# Fitting a minibinder to a helical face of ribosomal protein uL29

A phenylalanine projected from a helix in the middle of this binding site, with a second one a turn away and charged side chains around the pair. The target was large ribosomal subunit protein uL29 from unclassified Elusimicrobiota, and its partner was a 94-residue minibinder. Nothing was measured at the bench: all structures and effects on binding were computed.

Target sequence: MQFKGQDRAAVRQLPEKELQAQLKETEEKLFKLKFSNSITPLKNGHEIAHLRKHRARLLTWIRQKNIKGAARA

Starting binder: HFTLRQIVMGLRRVLLEAKREGDEEEIQMTANMYRDLINLAEAAMAEGAKEFTLSPEQLEALMVAADQSKEPNELSPDELRRRAEAVLAAYESQ

This is the structural model for those sequences.
């Protein structure tokens, strides 16, 4: 049984540095799929949409950790 | 191998979608790829090339380099697109 990427709850708990790494990976995958699809149309729109949603979640979680970090400092 | 036409038109599709969605990071990524592609294709033409192609490995390297670029482009994304299309037209008119 495979999740696309990782369990959402577990990813949310990761430190900001690891969230940034996952954001980078997600953005690389997303661009690569979109560009490959633009050259040779493939049926990967579902994966593109999933990656967009994941990217949005990562950005939100990173922003939340930055707010908490600034408040503590 | 991917032809110059495939690459230029593929980037055009990604740029148009990124602009429609307001995805500034993808707009910038696409602009960086246009810039690097123009430089490579113009240099090859200056050396006498009649065709320009990239292997899948070379195209991947272009994407990695564009993703790592932090430098602002002197030309807008639309200007870079138009210049890349002009380079393509120059190759196709030979």
């Amino acid at each position: 049984m495979q999740f696309k990427g990782q369990d959402r709850a577990a990813v949310r708990q990761l430190p900001e540095k690891e969230l940034q790494a996952q954001l980078k990976e997600t953005e690389e995958k997303l661009f690569k799929l979109k560009f490959s699809n633009s050259i040779t149309p493939l049926k990967n729109g579902h994966e593109i949409a999933h990656l967009r949603k994941h990217r949005a979640r990562l950005l939100t979680w990173i922003r939340q950790k930055n707010i908490k970090g600034a408040a503590r400092a | 191998h991917f032809t110059l036409r495939q690459i230029v038109m593929g980037l055009r599709r990604v740029l148009l979608e990124a602009k429609r969605e307001g995805d500034e990071e993808e707009i910038q990524m696409t602009a960086n790829m246009y810039r690097d592609l123009i430089n490579l294709a113009e240099a090859a033409m200056a050396e006498g090339a009649k065709e320009f192609t990239l292997s899948p490995e070379q195209l991947e390297a272009l994407m990695v380099a564009a993703d790592q670029s932090k430098e602002p482009n002197e030309l807008s994304p639309d200007e870079l697109r138009r210049r890349a299309e002009a380079v393509l037209a120059a190759y196709e008119s030979q």

In the starting model, that central phenylalanine, target F35, met binder residues L11, V14, M33, L59 and M63. Its neighbour F31 met binder V14, M29, M33 and M63, while acidic binder side chains paired with the surrounding lysines and arginines. Each step made one change to the reference, meaning the best binder so far, and was judged against it.

## The first helix and the edges of the site

With F2Q, the binder was predicted to rank alongside the reference. Binder F2 sat in the loop before the first helix and rested against target I39, as did the glutamine that replaced it. This contact apparently did not need an aromatic ring. The starting design remained the reference.

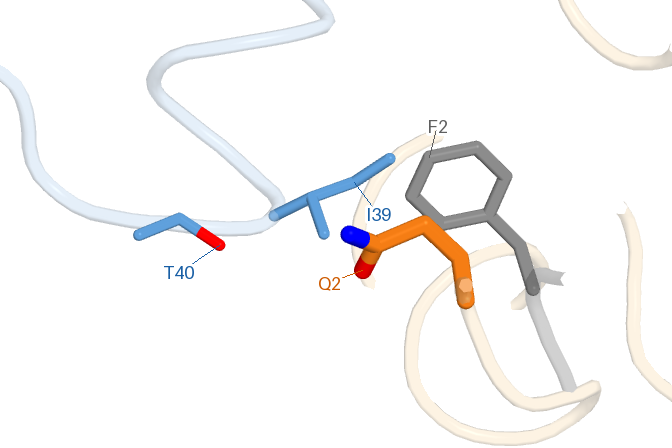
F2Q beside target I39 and T40, with the old side chain in gray, the new one in orange and target residues in blue. Here and below, any dashes link polar atoms that lie close in one sampled model; the text follows the consensus of the predictions, so the two can differ.

The E21D variant was computed to bind the target about as strongly as the reference. E21, on the binder's first helix, formed a salt bridge with target R52, whereas aspartate, one methylene shorter, held no lasting contact. That bridge seemed to contribute little, as is common for ion pairs open to water. E21 stayed.

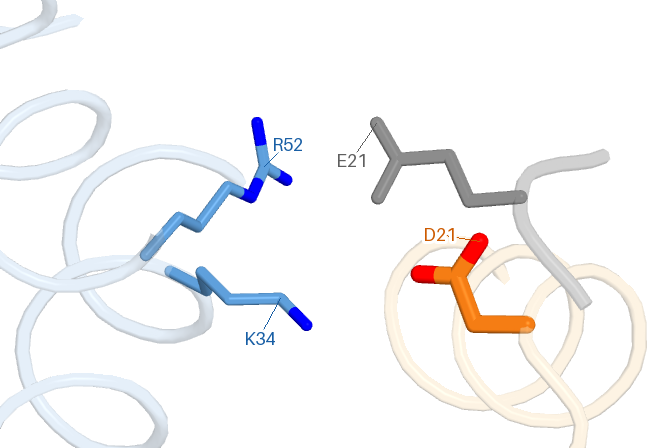
E21D with target K34 and R52.

Swapped into the reference, D67Y left predicted binding essentially unaltered. On the binder's third helix, D67 paired with target K24 but also lay near the like charge of target E28. Tyrosine hydrogen-bonded to the backbone of K24 and lay against target K24, E27 and E28, while binder E21 gained a salt bridge to target K34. Gains and losses may have cancelled, and the change was not kept.

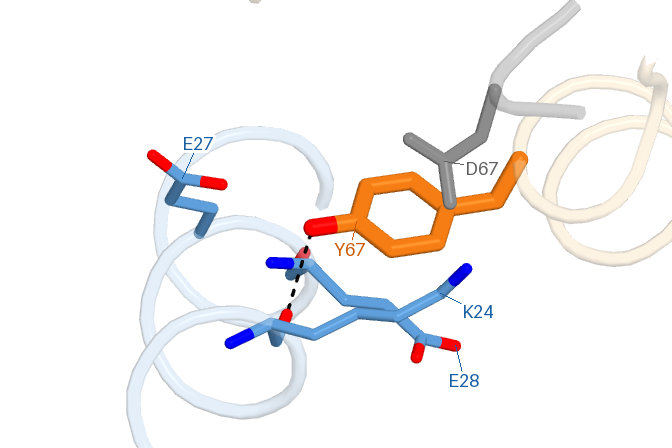
D67Y with target K24, E27 and E28.

With I7F in place, the binder was expected to bind worse. I7, on the first helix, only grazed target F35, and the variant could not be placed reliably on the target, so there were no new contacts to inspect. One possible explanation was that a rigid ring crowded the side chains already gathered around F35. Isoleucine was retained.

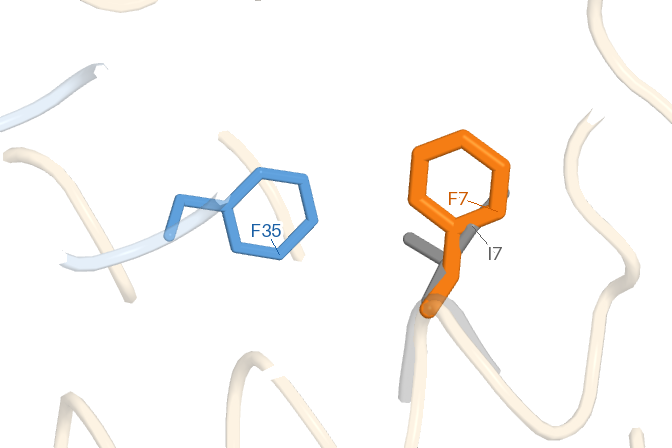
I7F with target F35.

## An outlying loop and the start of the second helix

Built into the reference, A49K preserved predicted binding. Neither alanine nor lysine at this binder loop position made sustained contact with the target, so the added charge presumably had nothing to act on. The reference stood.

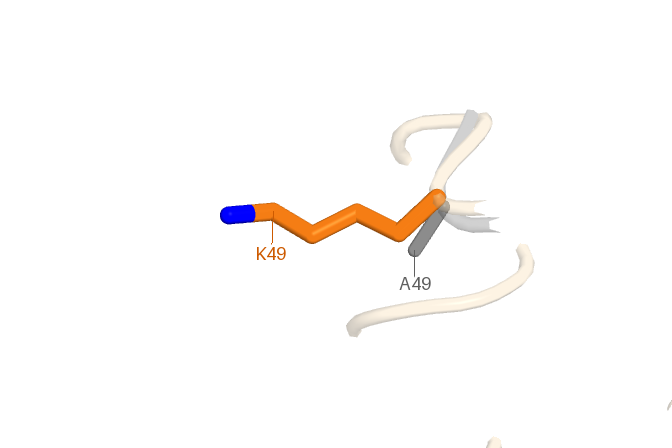
A49K, with no target residue near enough to be drawn.

E25V was predicted to be beneficial for binding relative to the reference. E25, on the binder's second helix, pressed against target E27, bringing negative charges together. Valine kept the contact without the charge, and binder E21 gained a salt bridge to target K34. Relief of repulsion was the likelier explanation, since the same bridge had appeared with D67Y to no net benefit. The E25V variant became the reference.

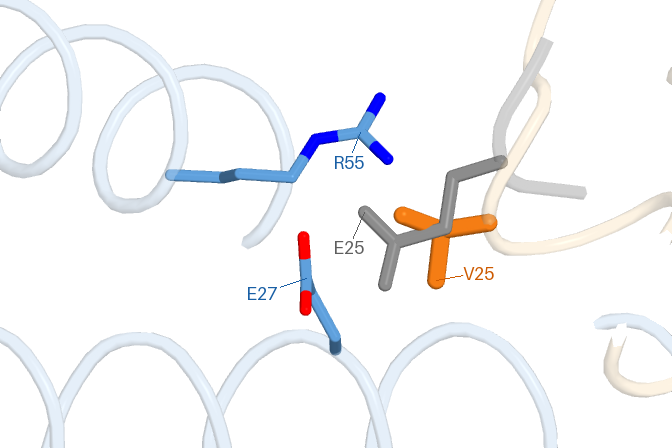
E25V with target E27 and R55.

## Around the central phenylalanine

With E60W, the binder ranked below the reference in predicted binding. E60, on the third helix, lay against target K32 and formed a salt bridge with it. The tryptophan variant gave no dependable bound arrangement, leaving the cause uncertain, but a bulky, neutral ring could not have supplied that charge pairing and may have fitted poorly. E60 was kept.

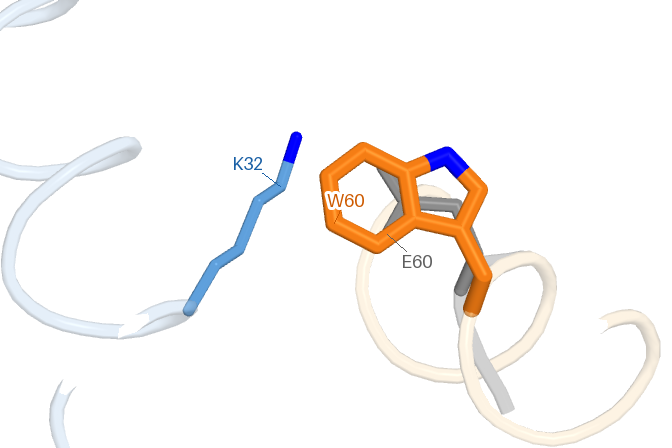
E60W with target K32.

The L11K variant was computed to bind far less strongly than the reference. L11 reached from the binder's first helix onto target F35, and with lysine there, the model found no trustworthy placement for the binder. Burying a charge among nonpolar side chains means stripping away its water, a cost that plausibly disrupted the centre of the interface. The change was discarded.

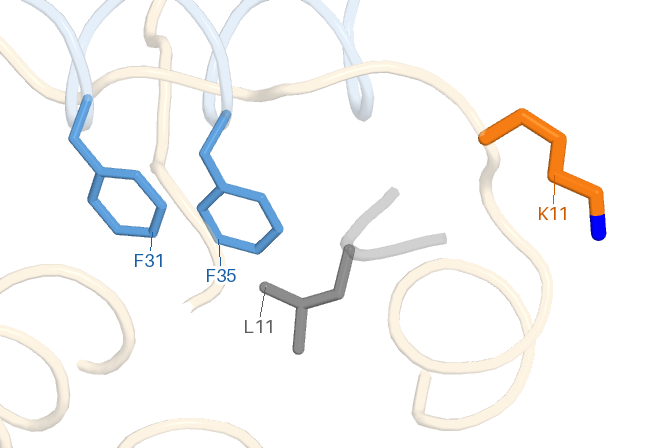
L11K, laid onto the earlier design's pose, with target F31 and F35.

## The second helix opposite target F31

Introduced into the reference, E26M greatly boosted predicted binding. Binder E26 had leaned on target K34 and formed a salt bridge with it. Methionine instead lay across target E27, L30 and F31, and binder M29 picked up a contact with E27. Salt bridges from binder E17 to target R52 and from binder D67 to target K24 also disappeared. Covering the nonpolar surface of L30 and F31 with a long, flexible side chain seemed to be worth much more than the lost ion pairs. The reference now carried E25V/E26M.

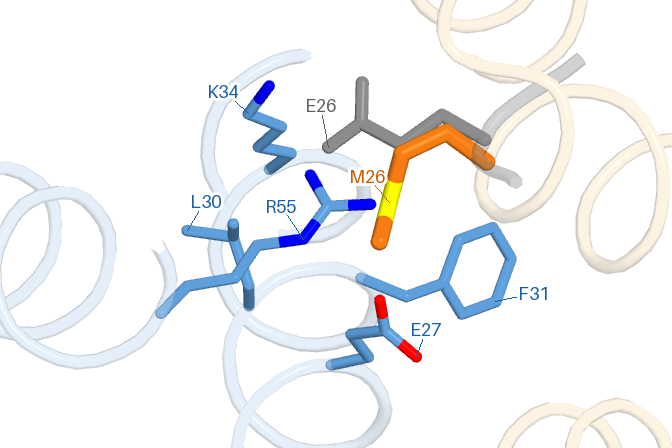
E26M with target E27, L30, F31, K34 and R55.

With M26V in place, the binder was expected to bind far worse. Valine still touched target F31 but no longer reached E27 or L30. Binder M29 also lost its contact with target E27, and binder E17 lost a salt bridge to target K34. Taken together, the residues tried at position 26 suggested a need for both reach and nonpolar character: glutamate was charged, and valine was short and branched near the backbone. M26 stayed.

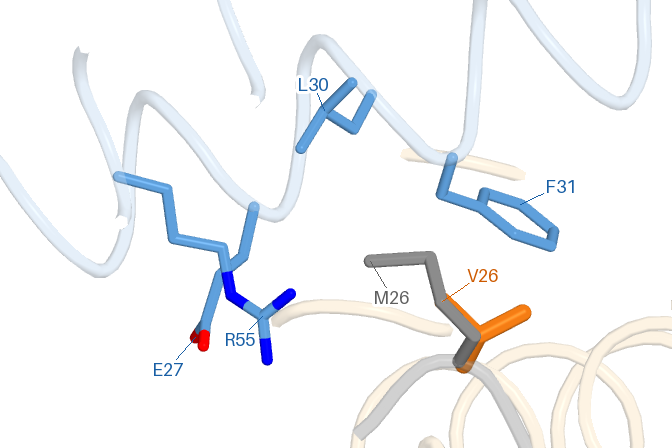
M26V with target E27, L30, F31 and R55.

## The fourth helix and the polar rim

Engineered into the reference, E85D left modelled binding about where it was. This position on the binder's fourth helix had no persistent contact with the target before or after, and the change conserved its charge. It was not carried forward.

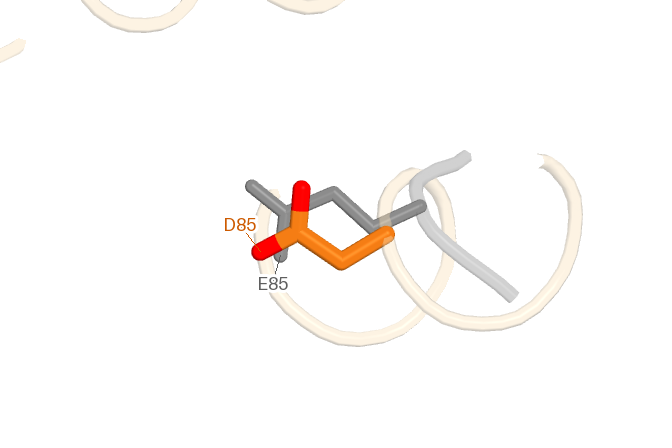
E85D, with no target residue close enough to show.

D67Y, now tried alongside E25V/E26M, was predicted to be neutral for binding. In this reference, binder D67 lay against the similarly charged target E28 and had no salt bridge to target K24. Tyrosine kept the E28 contact and made a backbone hydrogen bond with K24, while binder E17 regained its bridge to target R52. The contacts did not explain why these apparent gains brought no benefit. The reference was unchanged.

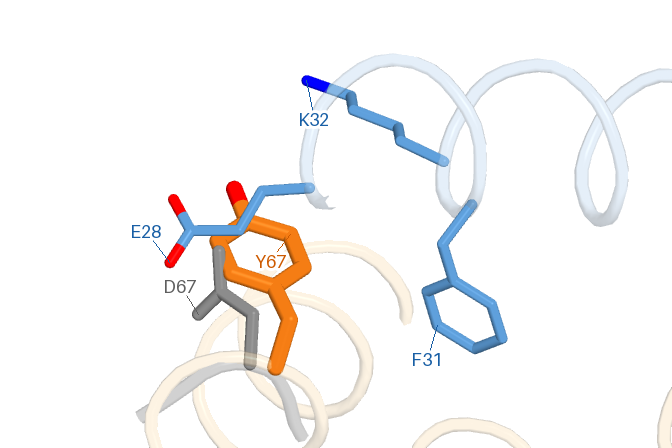
D67Y with target E28, F31 and K32.

With R13N, the binder was expected to rank level with the reference. R13, on the first helix, rested on target S38 and hydrogen-bonded to its backbone, whereas the shorter asparagine only brushed it. The arginine's hydrogen bond therefore looked dispensable, but with nothing gained, R13 remained.

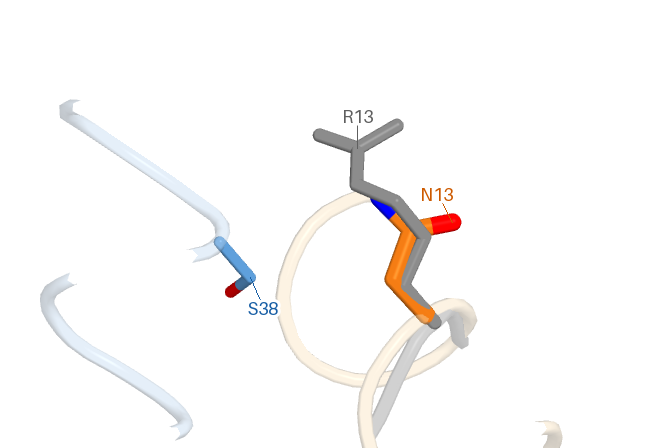
R13N with target S38.

The E60D variant bound about as strongly as the reference in the predictions. Aspartate maintained the salt bridge from the binder's third helix to target K32, and binder E17 gained one to target R52. Set beside E60W, this step suggested that either acid suited the position, although it could not tell whether tryptophan had suffered from its bulk or its lack of charge. E60 stayed.

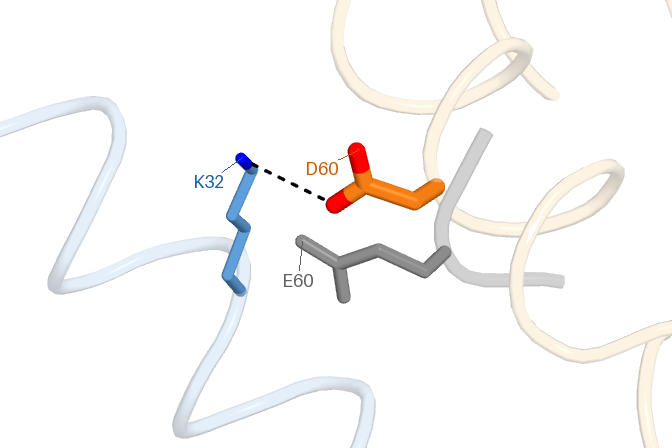
E60D with target K32.

Swapped into the reference, E21Q made no appreciable difference to computed binding. Binder E21 formed salt bridges with target K34 and R52, and glutamine made only glancing contact with them. As with E21D, giving up ion pairing at this first-helix position seemed to cost little. The change was not adopted.

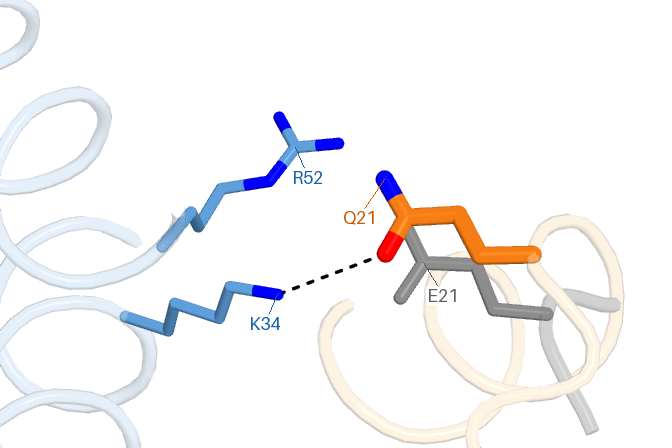
E21Q with target K34 and R52.

With D67A in place, the binder was predicted to bind better. Alanine on the third helix still touched target E28, but without aspartate's repelling charge. Charge removal alone was an incomplete explanation, because tyrosine had also removed it with no gain. Alanine's small size or its strong preference for helices may have made the difference. The change was kept.

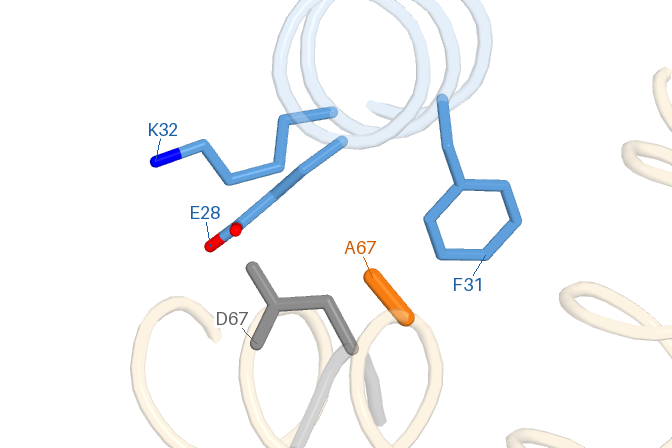
D67A with target E28, F31 and K32.

## The interface as a whole

The best design overall was E25V/E26M/D67A. It ranked far above the starting binder in predicted binding, and its interface was modelled with confidence.

Final binder: HFTLRQIVMGLRRVLLEAKREGDEVMIQMTANMYRDLINLAEAAMAEGAKEFTLSPEQLEALMVAAAQSKEPNELSPDELRRRAEAVLAAYESQ

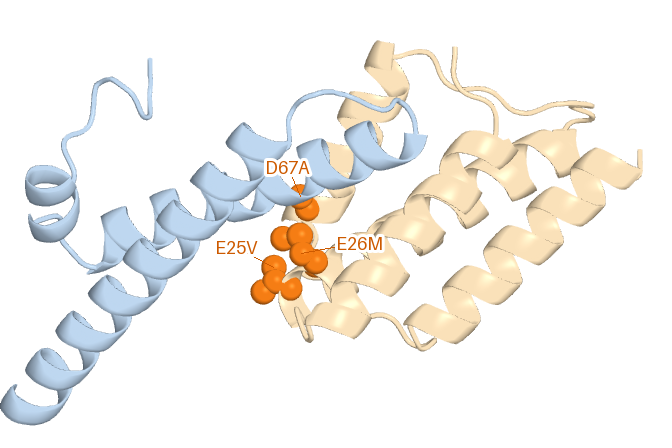
The whole final complex, with the target in pale blue, the binder in pale orange and side chains that differ from the start as orange spheres.

The predictions favored a nonpolar cradle for target F31 and F35, formed in the final model by binder I7, L11, V14, M26, M29, M33, L59 and M63. Of these, only positions 7, 11 and 26 were varied. They favored isoleucine over a larger ring at 7, leucine over a charged side chain at 11, and a long nonpolar side chain at 26 that could span target E27, L30 and F31.

At the rim, the predictions favored compact, uncharged residues opposite the target's acids, with binder V25 against target E27 and binder A67 against target E28. Either acid served at binder position 60, facing target K32, while binder positions 2, 13 and 21 tolerated the replacements tried. The choices to avoid were charge or extra bulk beside target F35, tryptophan opposite target K32, a short or acidic side chain at binder position 26, and negative charges facing target E27 and E28.